Editing a minibinder against a Cellulosilyticum glycosyltransferase

The target is a glycosyltransferase from Cellulosilyticum, possibly a single domain of it.

Target sequence: MATTGLDGISVITSTIRKSCTLQIISNFMKQKFAHKELIIVINNDEMQPSDFKLSEEMQKSIHIYQLPSCETLGQCLNMGIEKAKYNYIAKFDDDDYYSKLYLEEMYGAFKREACDVVCKRSIFYYLEGHRELVLLSASGQNKRVTKGAGATIGARRDIFNSIQFEKLKVGTDSHFFKKCLQYGLKCYSTSSYNYLCFRGKEVKQHTWLITEDEIKNNCLRCFSKPMSYVEACEFVSYYKK

Starting binder sequence: MKIEDERSYYQAKQIVFDFLGIIFSITKELIEELFNKYSDELVKLYKELKKNGSSKALDEFEKILNKALEELKKSR

In silico complex, binder last:
Amino acid sequence: MATTGLDGISVITSTIRKSCTLQIISNFMKQKFAHKELIIVINNDEMQPSDFKLSEEMQKSIHIYQLPSCETLGQCLNMGIEKAKYNYIAKFDDDDYYSKLYLEEMYGAFKREACDVVCKRSIFYYLEGHRELVLLSASGQNKRVTKGAGATIGARRDIFNSIQFEKLKVGTDSHFFKKCLQYGLKCYSTSSYNYLCFRGKEVKQHTWLITEDEIKNNCLRCFSKPMSYVEACEFVSYYKK
Amino acid sequence: MKIEDERSYYQAKQIVFDFLGIIFSITKELIEELFNKYSDELVKLYKELKKNGSSKALDEFEKILNKALEELKKSR
Repeated sequence: MATTGLDGISVITSTIRKSCTLQIISNFMKQKFAHKELIIVINNDEMQPSDFKLSEEMQKSIHIYQLPSCETLGQCLNMGIEKAKYNYIAKFDDDDYYSKLYLEEMYGAFKREACDVVCKRSIFYYLEGHRELVLLSASGQNKRVTKGAGATIGARRDIFNSIQFEKLKVGTDSHFFKKCLQYGLKCYSTSSYNYLCFRGKEVKQHTWLITEDEIKNNCLRCFSKPMSYVEACEFVSYYKK
Repeated sequence: MKIEDERSYYQAKQIVFDFLGIIFSITKELIEELFNKYSDELVKLYKELKKNGSSKALDEFEKILNKALEELKKSR
């Protein structure tokens, strides 16, 4: 009764960067899953909705809102959820790679598994400086989990009647999974495929956030030889057999 | 192509294919032809957009796509 919305997925993306506008649209528009919308929440006073250059056709399924720069990521995500019309929420980060099959996989997991949250505990990373594809937490595929990668959060919309993203600039995703555990919500991790996290060769917070201990204990090198970014994207998203 | 340009080339190409293939129903063969004709400039503009969020780079990117589409229509 509280979840009388349409059957489909509302994708939510918060962004502070004009540099990501094309990637945000592309990640959404490429999805083969049909019953979808994109809700963009701009969190930068120096941006405006017209920076996305939406065609008339795109405006049928892409909706843009804006909050002041001083608002937190959690507040932006909660606004996007409030505007959602579909029964499932998916969080896309603004600079990651989501394959055309990503939403189909998420939706299938919601229909097949008794779960409130879908995510990926095991994910691929492309390390640009090494030209390596690595797999984090390989054993975390296709099973119940307590947390996963924040860029891969999907959830039944009705759980947000009970919980919200915390009003934080940092740590919003880890806090979300803590609340899920506290409220007894069931999280399911899909395959590692259909998502790729890029790590540039320069030292960044993303590279820093994957500790050497996590790499030693949880990552597998997928190939012994260097591979290109293109090959990595193809490997994680689609293969012919 | 240099290793530092590979990601930008691939991302720009994928974006062009996504936009033209989805929005304008252009065949992959024709999109490939259009991208190859304008690839140097499209990749340069995409790199500029990624580097500093340039609204001018985004506008020029879109302008080139529209120009290429008009040329395709007139070549019939």

All structures and binding effects described here come from computer prediction, not from laboratory measurement.

What does K50->L do in binder helix 2? The parent, meaning the best design so far, is the starting binder, which has no reliable placement on the target and so no contacts to assign to K50.

Prediction: The variant ranks lower and is dropped. It cannot be placed reliably either, so contacts offer no explanation.

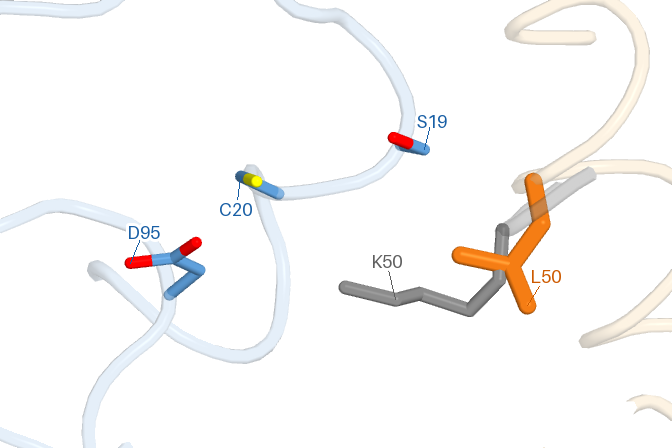
K50->L near target S19, C20 and D95, with the old side chain gray, the new one orange and target residues blue. Here and below, any dashes link polar atoms that lie close in one sampled model; the discussion ignores those that don't recur across predictions.

How does E6->T + L49->S + S55->Q fare? These edits fall in binder helices 1, 2 and 3, respectively, of the same unplaced parent.

Prediction: Computed binding goes down, and the parent stays. The binding mode remains uncertain, and no single edit can be blamed.

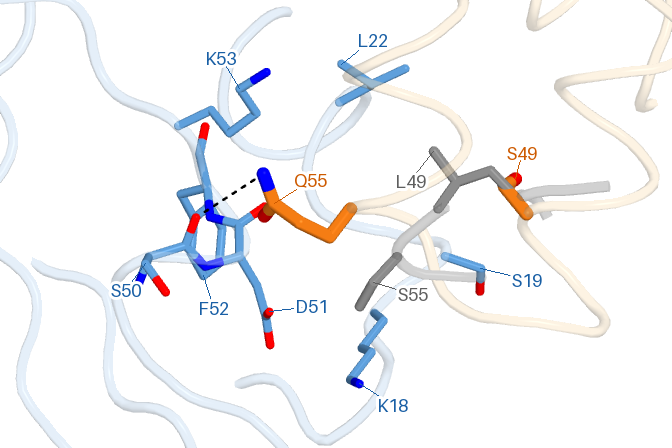
S55->Q and L49->S with target K18, S19, L22 and S50 through K53.

What happens with Y10->F? This removes a hydroxyl from binder helix 1, where the tyrosine has no dependable contacts.

Prediction: The variant is predicted to bind better and becomes the parent. It takes up a definite position, with F10 against target Y97, Y229, V230 and C233. This largely nonpolar patch probably suits a plain ring better than one whose hydroxyl needs a hydrogen-bond partner.

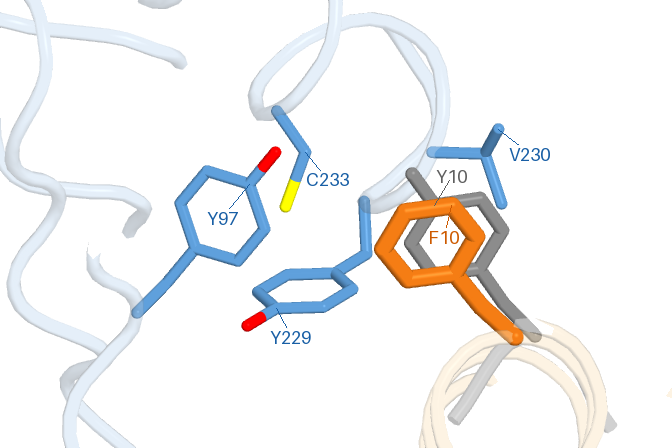
Y10->F among target Y97, Y229, V230 and C233.

What follows from I3->P? Early in binder helix 1, I3 rests against target E128 and R131.

Prediction: The result is a large predicted loss, so I3 stays. The model can no longer place the binder with confidence. Proline probably gives up the isoleucine's reach to those side chains and may also distort the start of the helix.

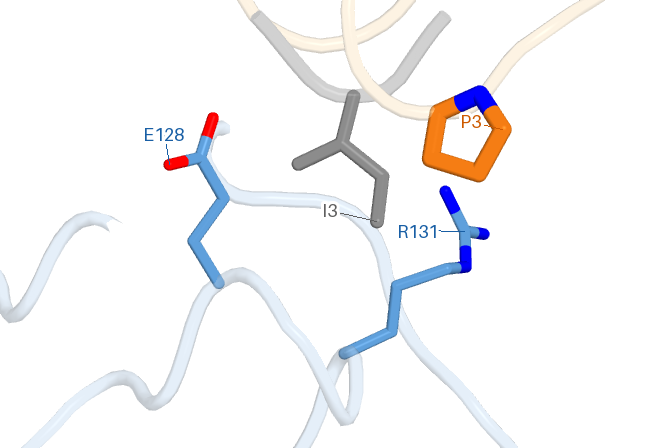
I3->P beside target E128 and R131.

How does F19->Y + I23->D + N52->Y compare? In the binder, F19 of helix 1 touches target I25 and M58, and I23 of the following loop touches target M29 and M58. N52 of helix 2 has no persistent contact.

Prediction: The predicted effect is positive, and all three edits carry forward. Binder Y19 keeps the old contacts and adds target L22, while D23 and Y52 make no lasting contact. Elsewhere, binder D18 meets target S26, binder I22 meets target M58, and binder L58 meets target D51. Binder E4 also leaves the like-charged target E128. The gain may reflect better overall seating, but it cannot be credited to one edit.

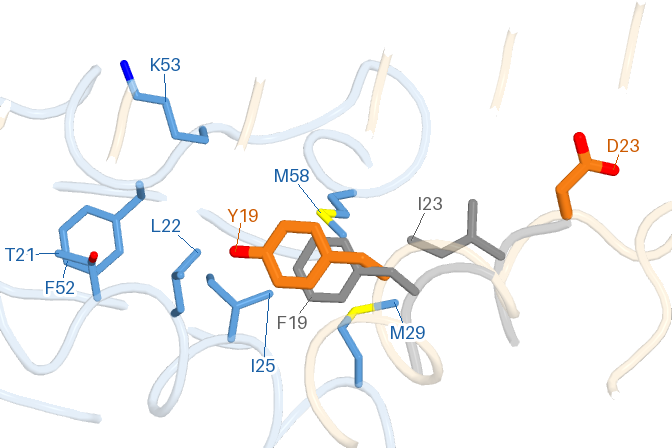
F19->Y and I23->D with target T21, L22, I25, M29, F52, K53 and M58.

What is the effect of I31->T? Binder I31, in helix 2, has no regular contact with the target.

Prediction: The variant ranks far lower and is set aside. Its placement becomes uncertain, which target contacts do not explain. One possibility is that isoleucine supports the binder's own fold in a way the smaller, more polar threonine cannot.

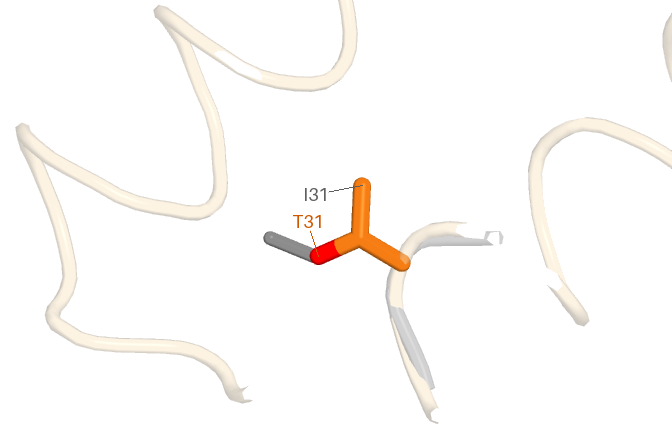
I31->T, with no target residue near enough to show.

What does L58->K do? Binder L58, in helix 3, lies against target L22, D51 and K53.

Prediction: Computed binding falls sharply, and the parent stays. The binder sits differently, and its K58 has no stable contact. Although target D51 offers an opposite charge, the site seems to need leucine's nonpolar bulk, and target K53 may repel a lysine.

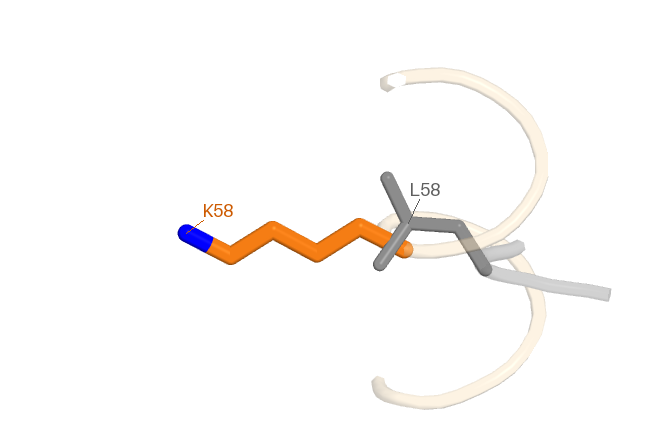
L58->K with the two binders superimposed and no target residue near enough to show.

How does E6->V + I15->V + E62->A fare? In binder helix 1, E6 touches target S228 and V230 and hydrogen-bonds to S228 and the Y229 backbone, while I15 touches target L22. In helix 3, E62 forms a salt bridge with target K53.

Prediction: The variant is predicted to bind much worse and is discarded. No reliable binding mode remains. Valine and alanine side chains cannot replace the glutamates' polar bonds, and position 15 becomes shorter, but these possible costs cannot be separated.

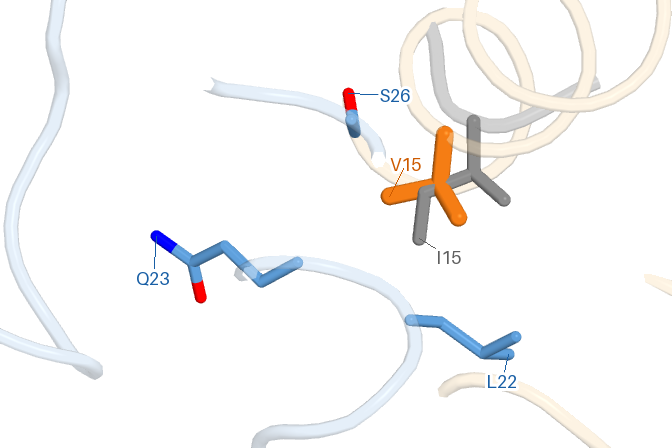
I15->V overlaid on the parent's pose, with target L22, Q23 and S26.

What about E6->I alone? It replaces the binder glutamate that hydrogen-bonds to target S228 and Y229 and lies against V230.

Prediction: The predicted effect is strongly negative, so E6 stays. This edit alone leaves the binder without a trustworthy placement. Nonpolar bulk beside target V230 apparently cannot substitute for the carboxylate's hydrogen bonds.

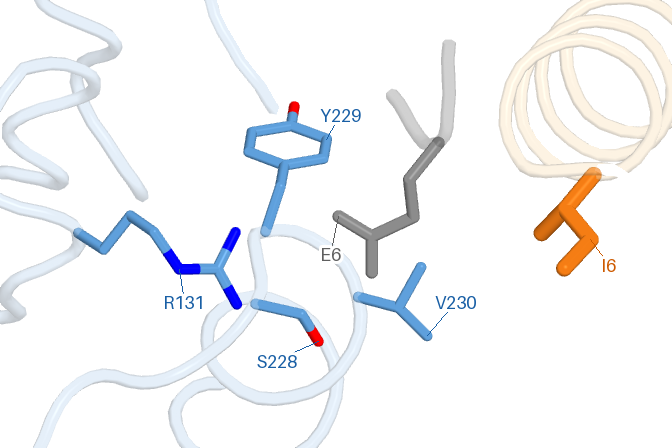
E6->I overlaid on the parent's pose, with target R131, S228, Y229 and V230.

What comes of E6->L + K50->E + F61->R? Binder E6 bonds to target S228 and Y229, K50 only grazes target S19, and F61 of helix 3 leans on target L22.

Prediction: A large predicted loss leaves the parent in place. The complex is again uncertain. Losing E6 could be enough, though a charged arginine beside target L22 and the charge reversal at binder position 50 may contribute.

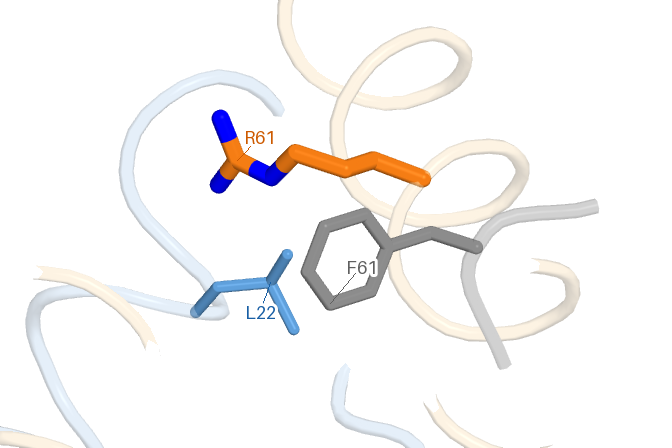
F61->R overlaid on the parent's pose, with target L22.

How does Y46->H + L58->A + D59->Q compare? Y46 of binder helix 2 lightly brushes target L22 and Q23. In helix 3, L58 touches target L22, D51 and K53, and D59 forms a salt bridge with K53.

Prediction: The variant ranks much lower and is not kept. It has no dependable position on the target. Removing leucine's bulk and aspartate's charge together plausibly weakens the hold around target K53, but each edit's share is unknown.

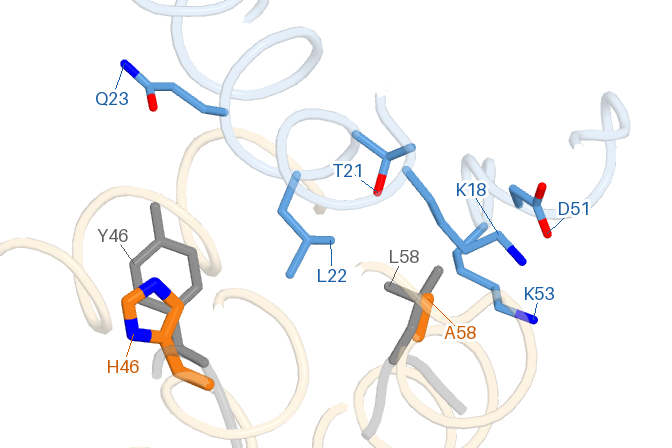
L58->A and Y46->H overlaid on the parent's pose, with target K18, T21, L22, Q23, D51 and K53.

What happens with D18->A + I22->V + K50->L? In binder helix 1, D18 hydrogen-bonds to target S26 and also touches K30. The binder's loop residue I22 contacts target M29, E57 and M58, while its K50 skims target S19.

Prediction: Computed binding goes up greatly, and this variant becomes the parent. Binder A18 fits against target S26 and M29, V22 retains target E57 and M58, and L50 still only skims target S19. Binder Y19 gains contact with target K53 and a hydrogen bond to the F52 backbone. Binder F10 picks up target Y97 again, while E6 loses packing against target S228.

Smaller side chains at binder positions 18 and 22 may let Y19 seat better, and alanine favors a helix more than aspartate does. Still, no edit is isolated here. K50->L ranked lower on its own in the starting binder, so its value in this setting is unclear.

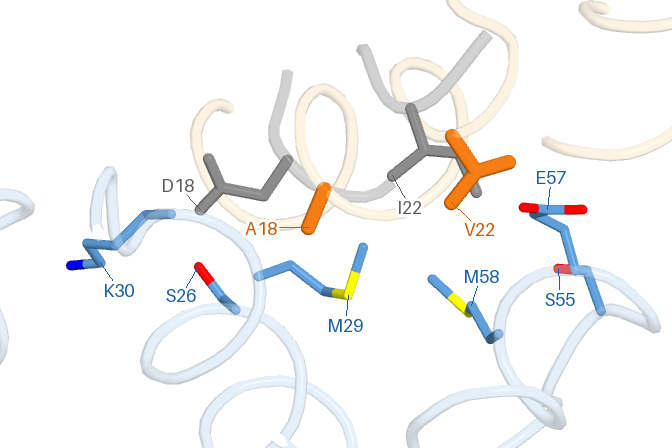
I22->V and D18->A with target S26, M29, K30, S55, E57 and M58.

What follows from I15->V + V22->L + D59->H? Binder I15 touches target L22, binder V22 touches target E57 and M58, and binder D59 pairs with target K53.

Prediction: The variant is predicted to bind far worse, and the parent stands. Binder V15 still reaches target L22 and binder L22 adds target M29, but H59 holds no contact. Binder Y19 trades packing on target K53 for a hydrogen bond to its backbone, and Y46 settles against target L22. The lost salt bridge and renewed bulk in the loop are plausible costs that the added contacts do not offset.

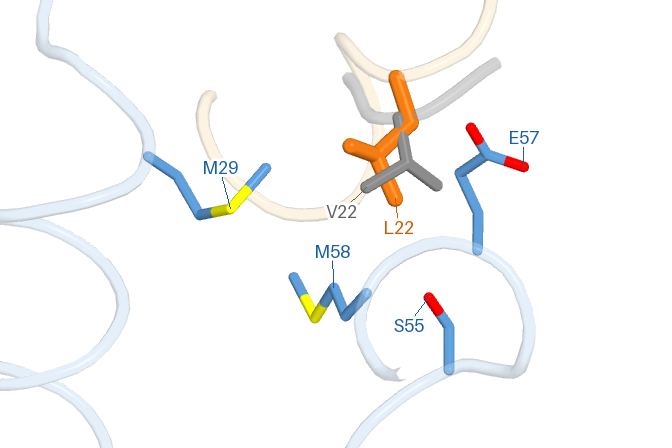
V22->L with target M29, S55, E57 and M58.

What does S55->R do? Binder S55, in helix 3, hydrogen-bonds to target K18.

Prediction: Computed binding drops steeply, so S55 stays. The binder's position becomes unreliable. A long, positive arginine probably crowds this spot and is repelled by target K18 and K53.

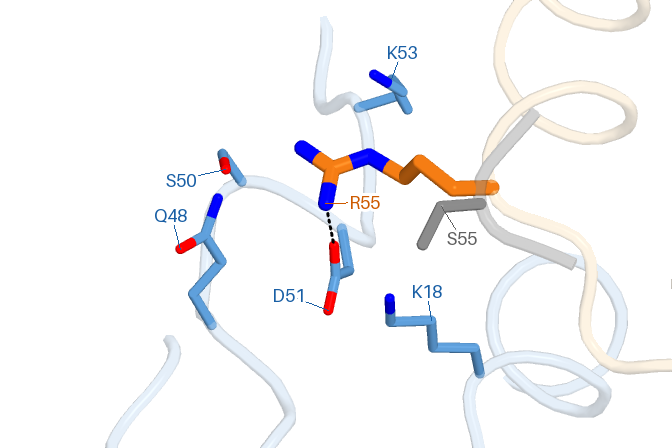
S55->R with target K18, Q48, S50, D51 and K53.

How does S8->A + V43->A + K51->R fare? S8 is in binder helix 1 and the others are in helix 2, all without sustained target contacts.

Prediction: The variant ranks about level with the parent, which is retained. The new residues also stay off the target, so these positions appear to tolerate mild substitutions.

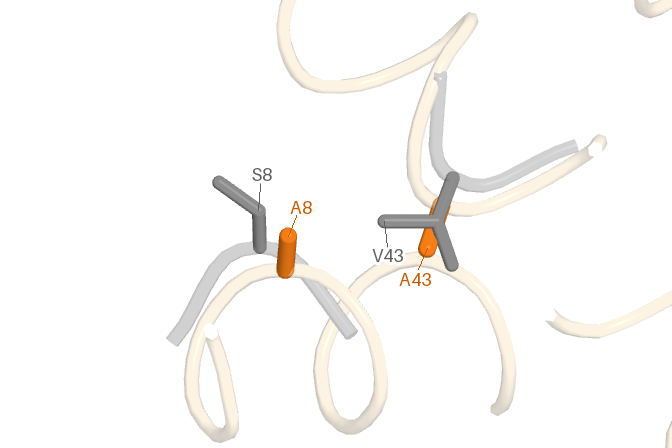
S8->A and V43->A, with no target residue near enough to show.

What is the effect of A18->G + Y19->R + L49->A? Binder A18 touches target S26 and M29. Binder Y19 lies among target L22, I25, K53 and M58 and bonds to the F52 backbone. L49 of binder helix 2 touches target S19 and L22.

Prediction: The predicted loss is large, and the edits are dropped. No clear binding mode survives. Glycine may loosen the helix, arginine brings charge to a largely nonpolar site, and alanine has less reach than leucine. Any of these could matter.

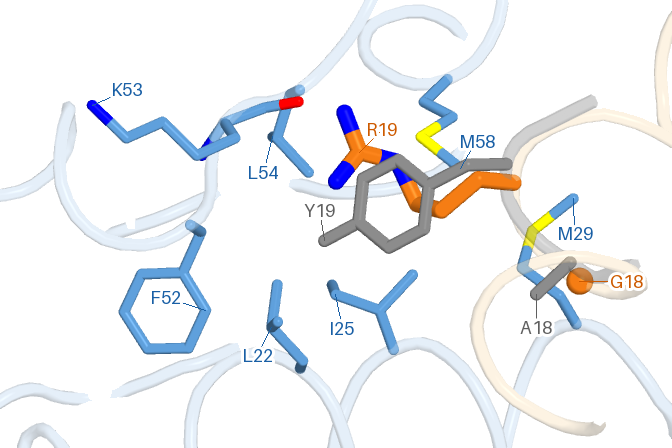
Y19->R and A18->G overlaid on the parent's pose, with target L22, I25, M29, F52, K53, L54 and M58.

How does I3->V + A18->P + G53->N compare? Binder I3 touches target R131, A18 touches target S26 and M29, and the loop residue G53 lies at the fringe of target K18 and S19.

Prediction: The variant ranks far lower, and the parent stays. The model cannot settle on a placement. Proline in helix 1 is a likely cause, though a shorter residue at position 3 or the loss of a flexible glycine may also count.

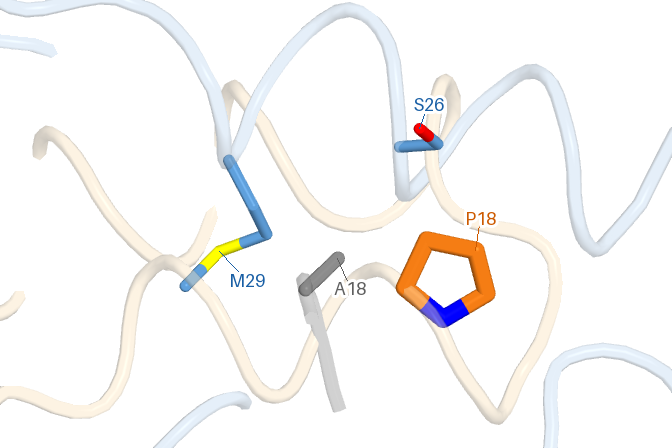
A18->P overlaid on the parent's pose, with target S26 and M29.

The best design overall carries Y10->F + D18->A + F19->Y + I22->V + I23->D + K50->L + N52->Y. It is predicted to bind far better than the starting binder, with a confidently modelled interface.

Final binder sequence: MKIEDERSYFQAKQIVFAYLGVDFSITKELIEELFNKYSDELVKLYKELLKYGSSKALDEFEKILNKALEELKKSR

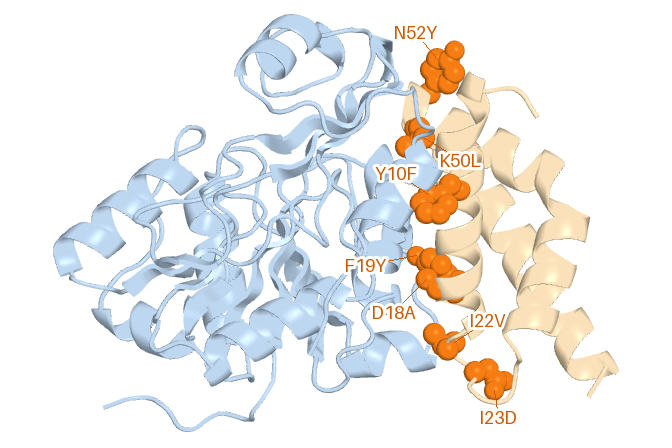
The final complex, with the target pale blue, the binder pale orange and side chains that differ from the start as orange spheres.

The predictions favor a binder that covers two areas of this target. At the first, they favor phenylalanine at binder position 10 against target Y97, Y229, V230 and C233, glutamate at 6 to hydrogen-bond with target S228, and isoleucine at 3 against target R131. Binder R7 adds packing on target F198 and Y229, though it is never varied.

At the second, they favor nonpolar or aromatic side chains around target L22, supplied by binder I15, Y19, L49, L58 and F61, with Y19 also bonding to the target F52 backbone. Small residues at binder positions 18 and 22 sit against target M29 and M58, respectively. Binder D59 and E62 pair with target K53, binder S55 bonds to target K18, and binder Y46 bonds to target Q23. Of this group, only L58 and S55 are tested by single edits, so the other preferences are less certain.

The predictions argue against a nonpolar residue at binder position 6, positive charge at 55 or 58, and proline in helix 1. They also discourage threonine at binder position 31, even though that position lies away from the target.